# Designing a nanobody against RNA polymerase subunit alpha

The target was DNA-directed RNA polymerase subunit alpha from Planctomycetota, possibly a single domain of it.

Target sequence: MARTRIPLDQQWVAEQKKTRMLASAVAELELDVRTVNGLEEAGVLYVSELIELTRAELDRIPNFGSKSVERIIQVLGEHGLALRSSWSSPAR

Starting nanobody, numbered sequentially like the target: EVQLVESGGGTVQPGGSLRLSCEVSGTDFRIFIAGWDRQAPGKQRELVATIFNNGFAFYADSVKGRFAISRDKDKNTVYLEMNNLKPEDTAVYYCDVKWRRRGGLAAQTSWGQGTQVTVSS

A model of the two together, with the target as the first chain:
Amino acid sequence: MARTRIPLDQQWVAEQKKTRMLASAVAELELDVRTVNGLEEAGVLYVSELIELTRAELDRIPNFGSKSVERIIQVLGEHGLALRSSWSSPAR
Amino acid sequence: EVQLVESGGGTVQPGGSLRLSCEVSGTDFRIFIAGWDRQAPGKQRELVATIFNNGFAFYADSVKGRFAISRDKDKNTVYLEMNNLKPEDTAVYYCDVKWRRRGGLAAQTSWGQGTQVTVSS
């Protein structure tokens, strides 16, 4: 008999970690203070808000350092998250 | 859920001006980023202007100096003043907002149905 660990249990734990990360403030991410301050000044306070931005929108946030956007993408990726990928074509 | 109502589009001659409005309504929401994008026939959708919660505005290079984005937080309305319009500005213009329900953790992006701007020579 193979006593297989239930994949649902492991998936459920992963989903709970993701949900907790989405609820986290951007200040809790491993980002430098300049990057966090730029996000907060723009009104992006939570990870759930941050992932609603596309790369192009993130590039527009003022007062970022030259590596802030890439670091944000990297940190999100480490938690299984990503920026919103692209614009959808309207209608169709 | 929020509803976006866009207005102000139309047909103008080159050099003319238009002012687009986007009124956002709903229950217990807060907009944290707003903007306008556009899509011309046969082209990909492109960002035109973005306004952040602190009032800072960003513009695409093709519209800098001619367009001005603003918002009225009391009325939850986003504006795009378009001056010195060119045929290349002909497109459907979409208002977009990133918002959060007050007390909620999830943020969302909503778009309007778009308003046609035509600059005819």

All structures and outcomes here were predicted by computer, not measured in experiments.

## 1. Positions 33 and 58

The first candidate changed the binder's isoleucine 33 to methionine (CDR1) and phenylalanine 58 to tyrosine (CDR2). Predicted affinity rose sharply, making this the best design so far. The starting nanobody had no reliable pose, but now Met33 lay against the target's Leu53 and Glu57, and Tyr58 against its Arg60. Flexible methionine may have fitted better than branched isoleucine, though either mutation could have been responsible.

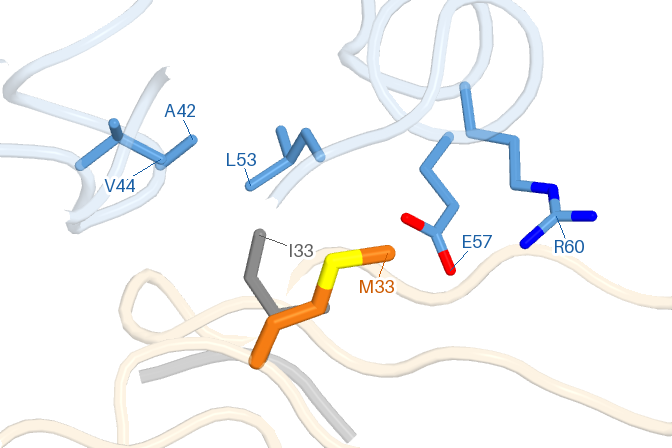
Isoleucine 33 to methionine near target Leu53 and Glu57, with the old side chain gray, the new one orange and target residues blue. In every panel, a dashed line is a polar contact in that particular model; the discussion ignores those that don't recur across predictions.

## 2. Positions 53 and 58

Mutating asparagine 53 to glutamate and tyrosine 58 to lysine, both in CDR2, was predicted to be harmful. Both positions kept their contacts, but the binder's Arg30 lost its hold on target Gly43 and Leu45. Lysine beside the target's positive Arg60 may also have been unfavorable.

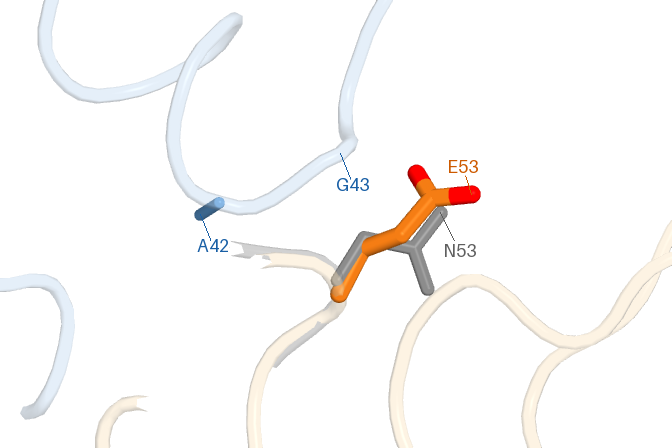
Asparagine 53 to glutamate beside target Ala42 and Gly43.

## 3. Positions 30 and 56

With arginine 30 to asparagine (CDR1) and phenylalanine 56 to tyrosine (CDR2), predicted affinity fell. Arg30 had hydrogen-bonded to the target's Gly43 backbone, rested on Leu45 and formed a salt bridge with Glu49. The shorter, neutral asparagine made no lasting contact. Tyr56 still met target Pro62, so losing arginine seemed the likelier cause.

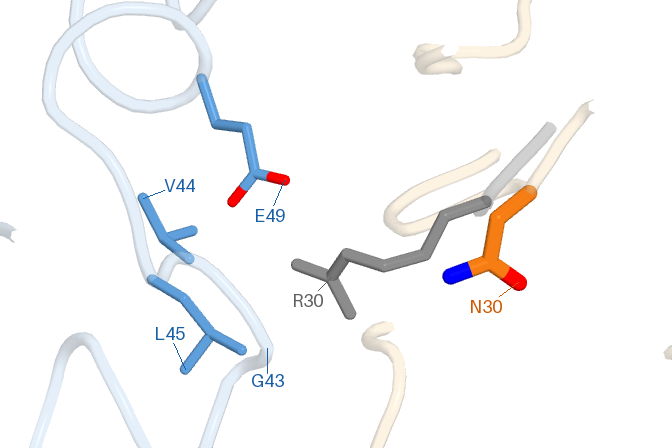
Arginine 30 to asparagine near target Gly43, Leu45 and Glu49.

## 4. Positions 56 and 109

Phenylalanine 56 to leucine with threonine 109 to serine (CDR3) was predicted to be very harmful, leaving no reliable pose. Phe56 had lain against target Pro62, and Thr109 had made backbone and side-chain hydrogen bonds to Glu52. Serine retains a hydroxyl, so the missing aromatic ring or threonine methyl may have mattered.

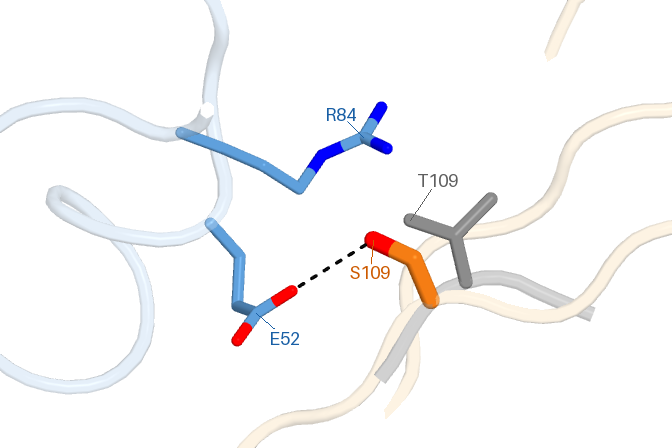
Threonine 109 to serine near target Glu52 and Arg84.

## 5. Positions 50 and 52

Threonine 50 to arginine and phenylalanine 52 to glycine, in CDR2, were together predicted to be harmless but no improvement, and were not kept. The pose shifted. Arg50 traded a hydrogen bond to target Arg60 for a salt bridge with Glu57, perhaps offsetting the loss of Phe52's packing against Ala42, Arg60 and Ile61.

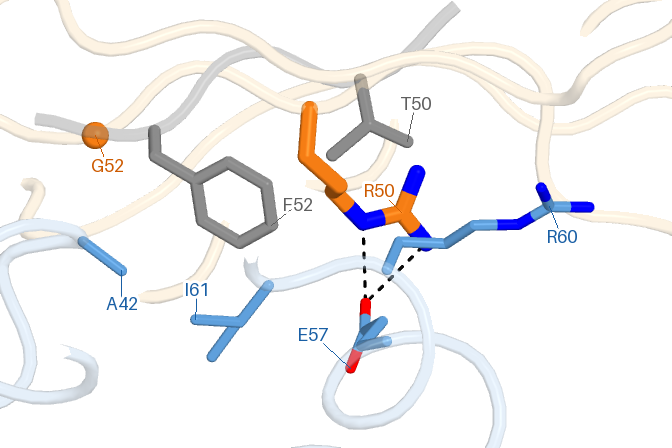
Phenylalanine 52 to glycine and threonine 50 to arginine near target Ala42, Glu57, Arg60 and Ile61.

## 6. Positions 32, 56 and 107

This candidate combined phenylalanine 32 to histidine (CDR1), phenylalanine 56 to aspartate and alanine 107 to tryptophan (CDR3). Predicted affinity fell steeply, and no dependable pose emerged. Phe32 had covered target Glu49, Glu52 and Leu53, while Ala107 had nestled against Glu52. Added polarity at 32 and 56, or bulk at 107, could have been to blame.

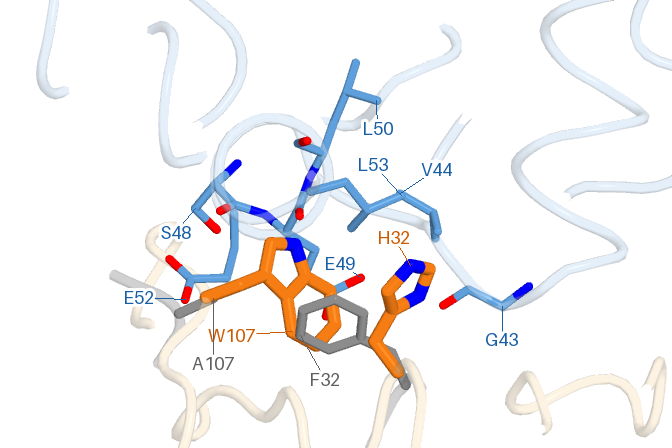
Phenylalanine 32 to histidine and alanine 107 to tryptophan, overlaid on the earlier pose near target Glu49, Glu52 and Leu53.

## 7. Positions 32 and 109

Phenylalanine 32 to valine plus threonine 109 to valine lowered predicted affinity greatly. In a different pose, Val32 reached target Glu49 and Glu52 but not Leu53. Valine has threonine's shape without its hydroxyl, and Val109 lost the hydrogen bonds to Glu52.

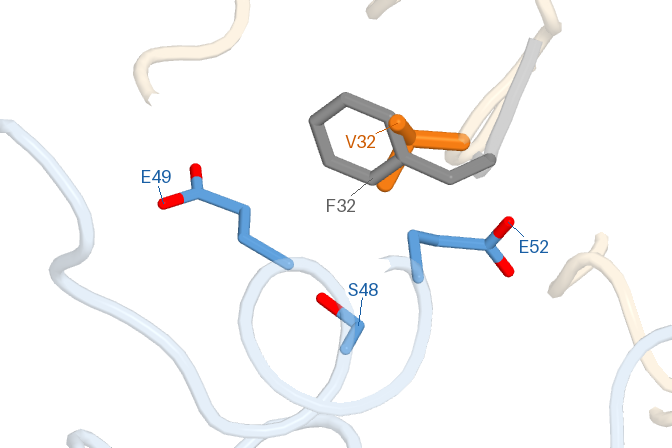
Phenylalanine 32 to valine near target Glu49 and Glu52, with the old binder overlaid on the new pose.

## 8. Positions 52 and 108

Phenylalanine 52 to tyrosine with glutamine 108 to methionine (CDR3) was predicted to be helpful, and this candidate became the best design so far. Tyr52 gave up packing on target Arg60, kept Ala42 and Ile61, and added a hydrogen bond to the Glu57 backbone. Position 108 only grazed Glu52 before and after, so the new hydroxyl was the more plausible contributor.

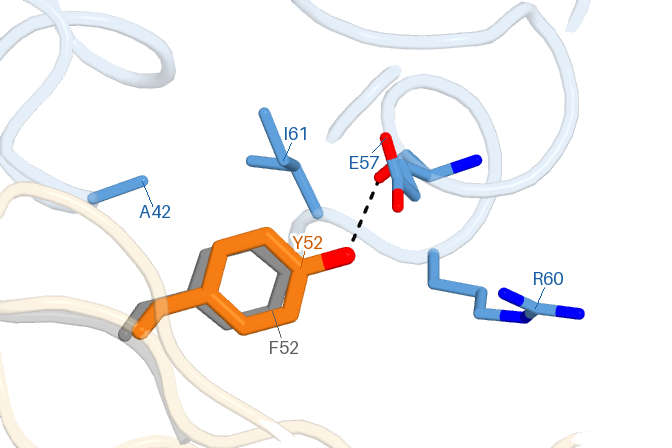
Phenylalanine 52 to tyrosine among target Ala42, Glu57, Arg60 and Ile61.

## 9. Positions 52, 108 and 109

Tyrosine 52 to aspartate, methionine 108 to phenylalanine and threonine 109 to valine sent predicted affinity sharply down, with no trustworthy pose. Aspartate replaced a well-packed ring with a negative charge near target Glu57, and valine again removed the hydroxyl that had bonded to Glu52. Either could have contributed.

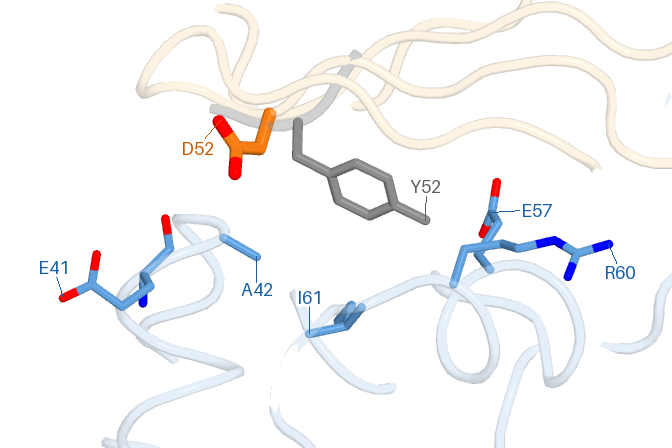
Tyrosine 52 to aspartate near target Ala42, Glu57 and Ile61.

## 10. Positions 32, 54 and 100

The combination of phenylalanine 32 to tyrosine, asparagine 54 to histidine (CDR2) and arginine 100 to isoleucine (CDR3) was predicted to be very harmful. Tyr32 hydrogen-bonded to the target's Glu49 backbone but left Glu52 and Leu53. Ile100 lost arginine's salt bridge to Glu49 and packing on Tyr46. His54 kept the bond to the Glu41 backbone and added one to Glu40, so the new hydrogen bonds apparently could not offset the losses.

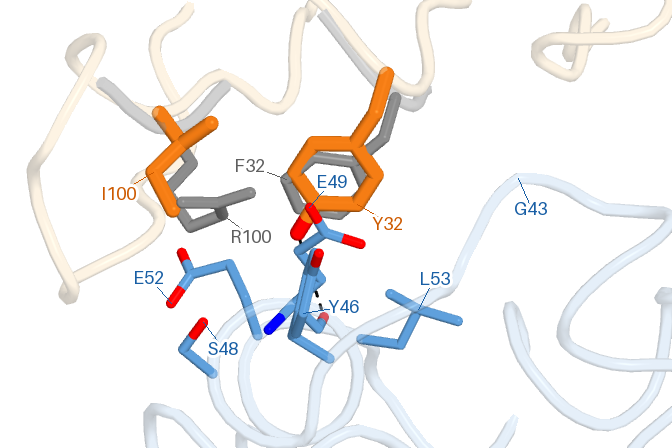
Phenylalanine 32 to tyrosine and arginine 100 to isoleucine near target Tyr46, Glu49, Glu52 and Leu53.

## 11. Positions 100 and 107

After arginine 100 to glycine and alanine 107 to serine, predicted affinity held about steady, and the best design so far stood. The salt bridge to target Glu49 vanished, but the binder's Ser107 and Gly104 each gained a hydrogen bond to Ser48. These may have compensated, suggesting that Arg100 was dispensable.

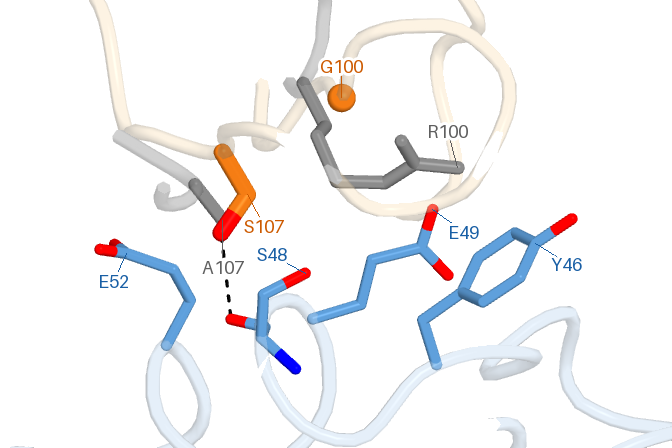
Alanine 107 to serine and arginine 100 to glycine near target Ser48 and Glu49.

## 12. Positions 30 and 56

Predicted affinity fell heavily with arginine 30 to aspartate and phenylalanine 56 to glutamate. Asp30 kept none of arginine's contacts and was probably repelled by target Glu49. Glu56 still touched Pro62, but without the flat aromatic face that suits proline.

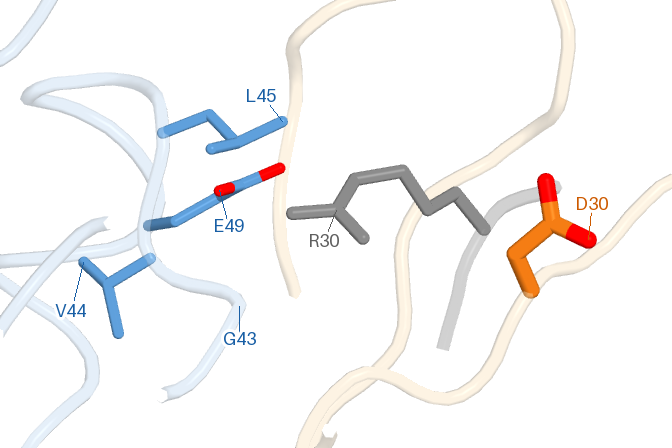
Arginine 30 to aspartate near target Gly43, Leu45 and Glu49.

## 13. Positions 33 and 98

Methionine 33 to lysine with lysine 98 to histidine (CDR3) was predicted to be very harmful, and the pose became uncertain. Despite lying near the target's positive Arg84, Lys98 had formed a salt bridge with Glu57, bonded to the Glu52 backbone and packed against Leu53. Shorter, mostly neutral histidine probably could not do the same, while Lys33 put a charge where methionine had met hydrophobic Leu53.

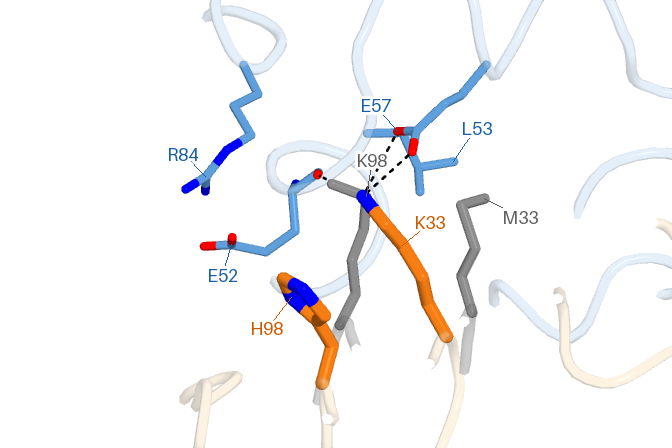
Lysine 98 to histidine and methionine 33 to lysine near target Glu52, Leu53, Glu57 and Arg84.

## 14. Positions 53, 100 and 106

With asparagine 53 to tyrosine, arginine 100 to serine and alanine 106 to methionine (CDR3), predicted affinity rose, giving a new best design so far. Tyr53 kept the backbone hydrogen bond to target Ala42 and added packing on Gly43. Ser100 replaced the Glu49 salt bridge with a hydrogen bond, while position 106 still only brushed Ser48. The binder's Gly104 and Ala107 both engaged Ser48, perhaps because a small residue at 100 let the loop settle. No mutation was tested alone.

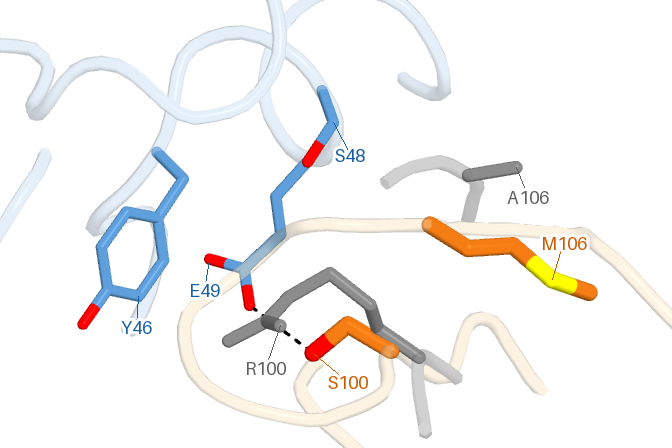
Arginine 100 to serine and alanine 106 to methionine near target Tyr46, Ser48 and Glu49.

## 15. Positions 107 and 108

Alanine 107 to tyrosine and methionine 108 to tyrosine cut predicted affinity drastically, and no convincing pose remained. Ala107 had fitted against target Ser48 and Glu49, whereas Met108 had scarcely met Glu52. Crowding at 107 was a plausible cause, as with tryptophan earlier.

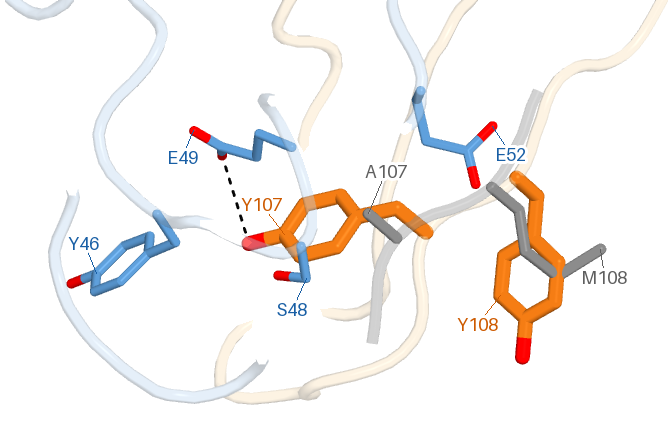
Alanine 107 to tyrosine and methionine 108 to tyrosine near target Ser48, Glu49 and Glu52.

## 16. Positions 54, 104 and 109

Asparagine 54 to serine, glycine 104 to leucine (CDR3) and threonine 109 to isoleucine were together predicted to be harmful. Each removed hydrogen bonding, to the target's Glu41 backbone, Ser48 and Glu52 respectively. Ile109's new packing against Arg84 apparently did not make up for this.

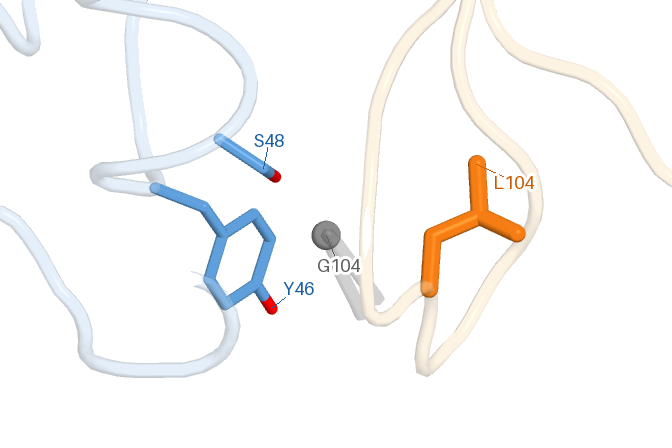
Glycine 104 to leucine near target Tyr46 and Ser48.

## 17. Positions 30, 100 and 103

Arginine 30 to histidine, serine 100 to alanine and glycine 103 to tyrosine (CDR3) lowered predicted affinity. His30 hydrogen-bonded to target Glu49 but lost the salt bridge and the contacts with Gly43 and Leu45. Ala100 lacked serine's bond to Glu49, and Tyr103 only skimmed Tyr46. The binder's Phe32 also came away from target Leu53.

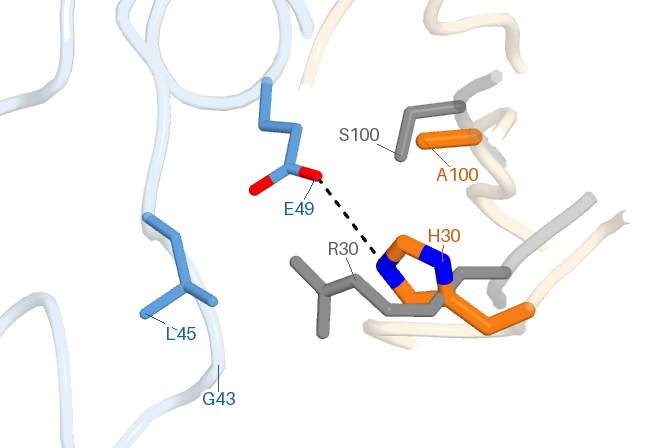
Arginine 30 to histidine and serine 100 to alanine near target Gly43, Leu45 and Glu49.

## What this target wants from a binder

Candidate 14 was the best overall, with a confidently modelled interface and far higher predicted affinity than the start. It carried Met33, Tyr52, Tyr53, Tyr58, Ser100, Met106 and Met108.

Final sequence: EVQLVESGGGTVQPGGSLRLSCEVSGTDFRIFMAGWDRQAPGKQRELVATIYYNGFAYYADSVKGRFAISRDKDKNTVYLEMNNLKPEDTAVYYCDVKWSRRGGLMAMTSWGQGTQVTVSS

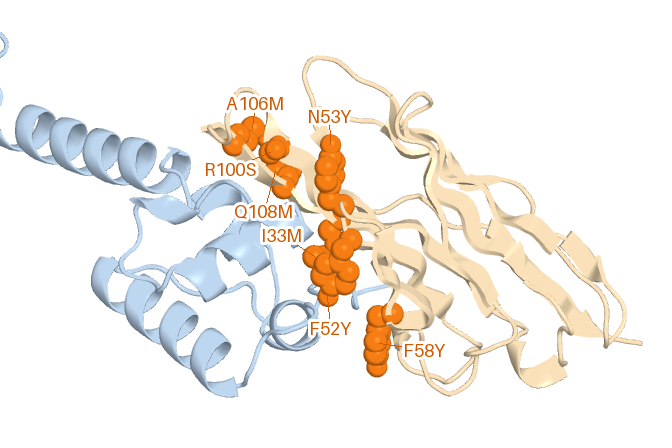
The final complex, with the target pale blue, the binder pale orange and side chains that differ from the start as orange spheres.

The predictions favored meeting the target's acidic helices with long positive side chains, Arg30 for Glu49 and Lys98 for Glu57, and with hydroxyls, Ser100 for Glu49 and Thr109 for Glu52. Around target Leu53, they favored the hydrophobic Phe32 and Met33.

In CDR2, the favored residues were mostly aromatic: Tyr52 against target Ile61 and the Glu57 backbone, Tyr53 on Gly43, Phe56 on Pro62 and Tyr58 on Arg60. Polar Asn54 bonded to the Glu41 backbone. In CDR3, small residues at 104 and 107 suited the approach to target Ser48.

Mutations always came in groups, so single-position lessons remain inferences. Still, the predictions argued against acidic substitutions in CDR1 and CDR2, large rings at 107, and replacing the binder's Arg30, Phe32, Phe56 or Thr109, even with similar residues.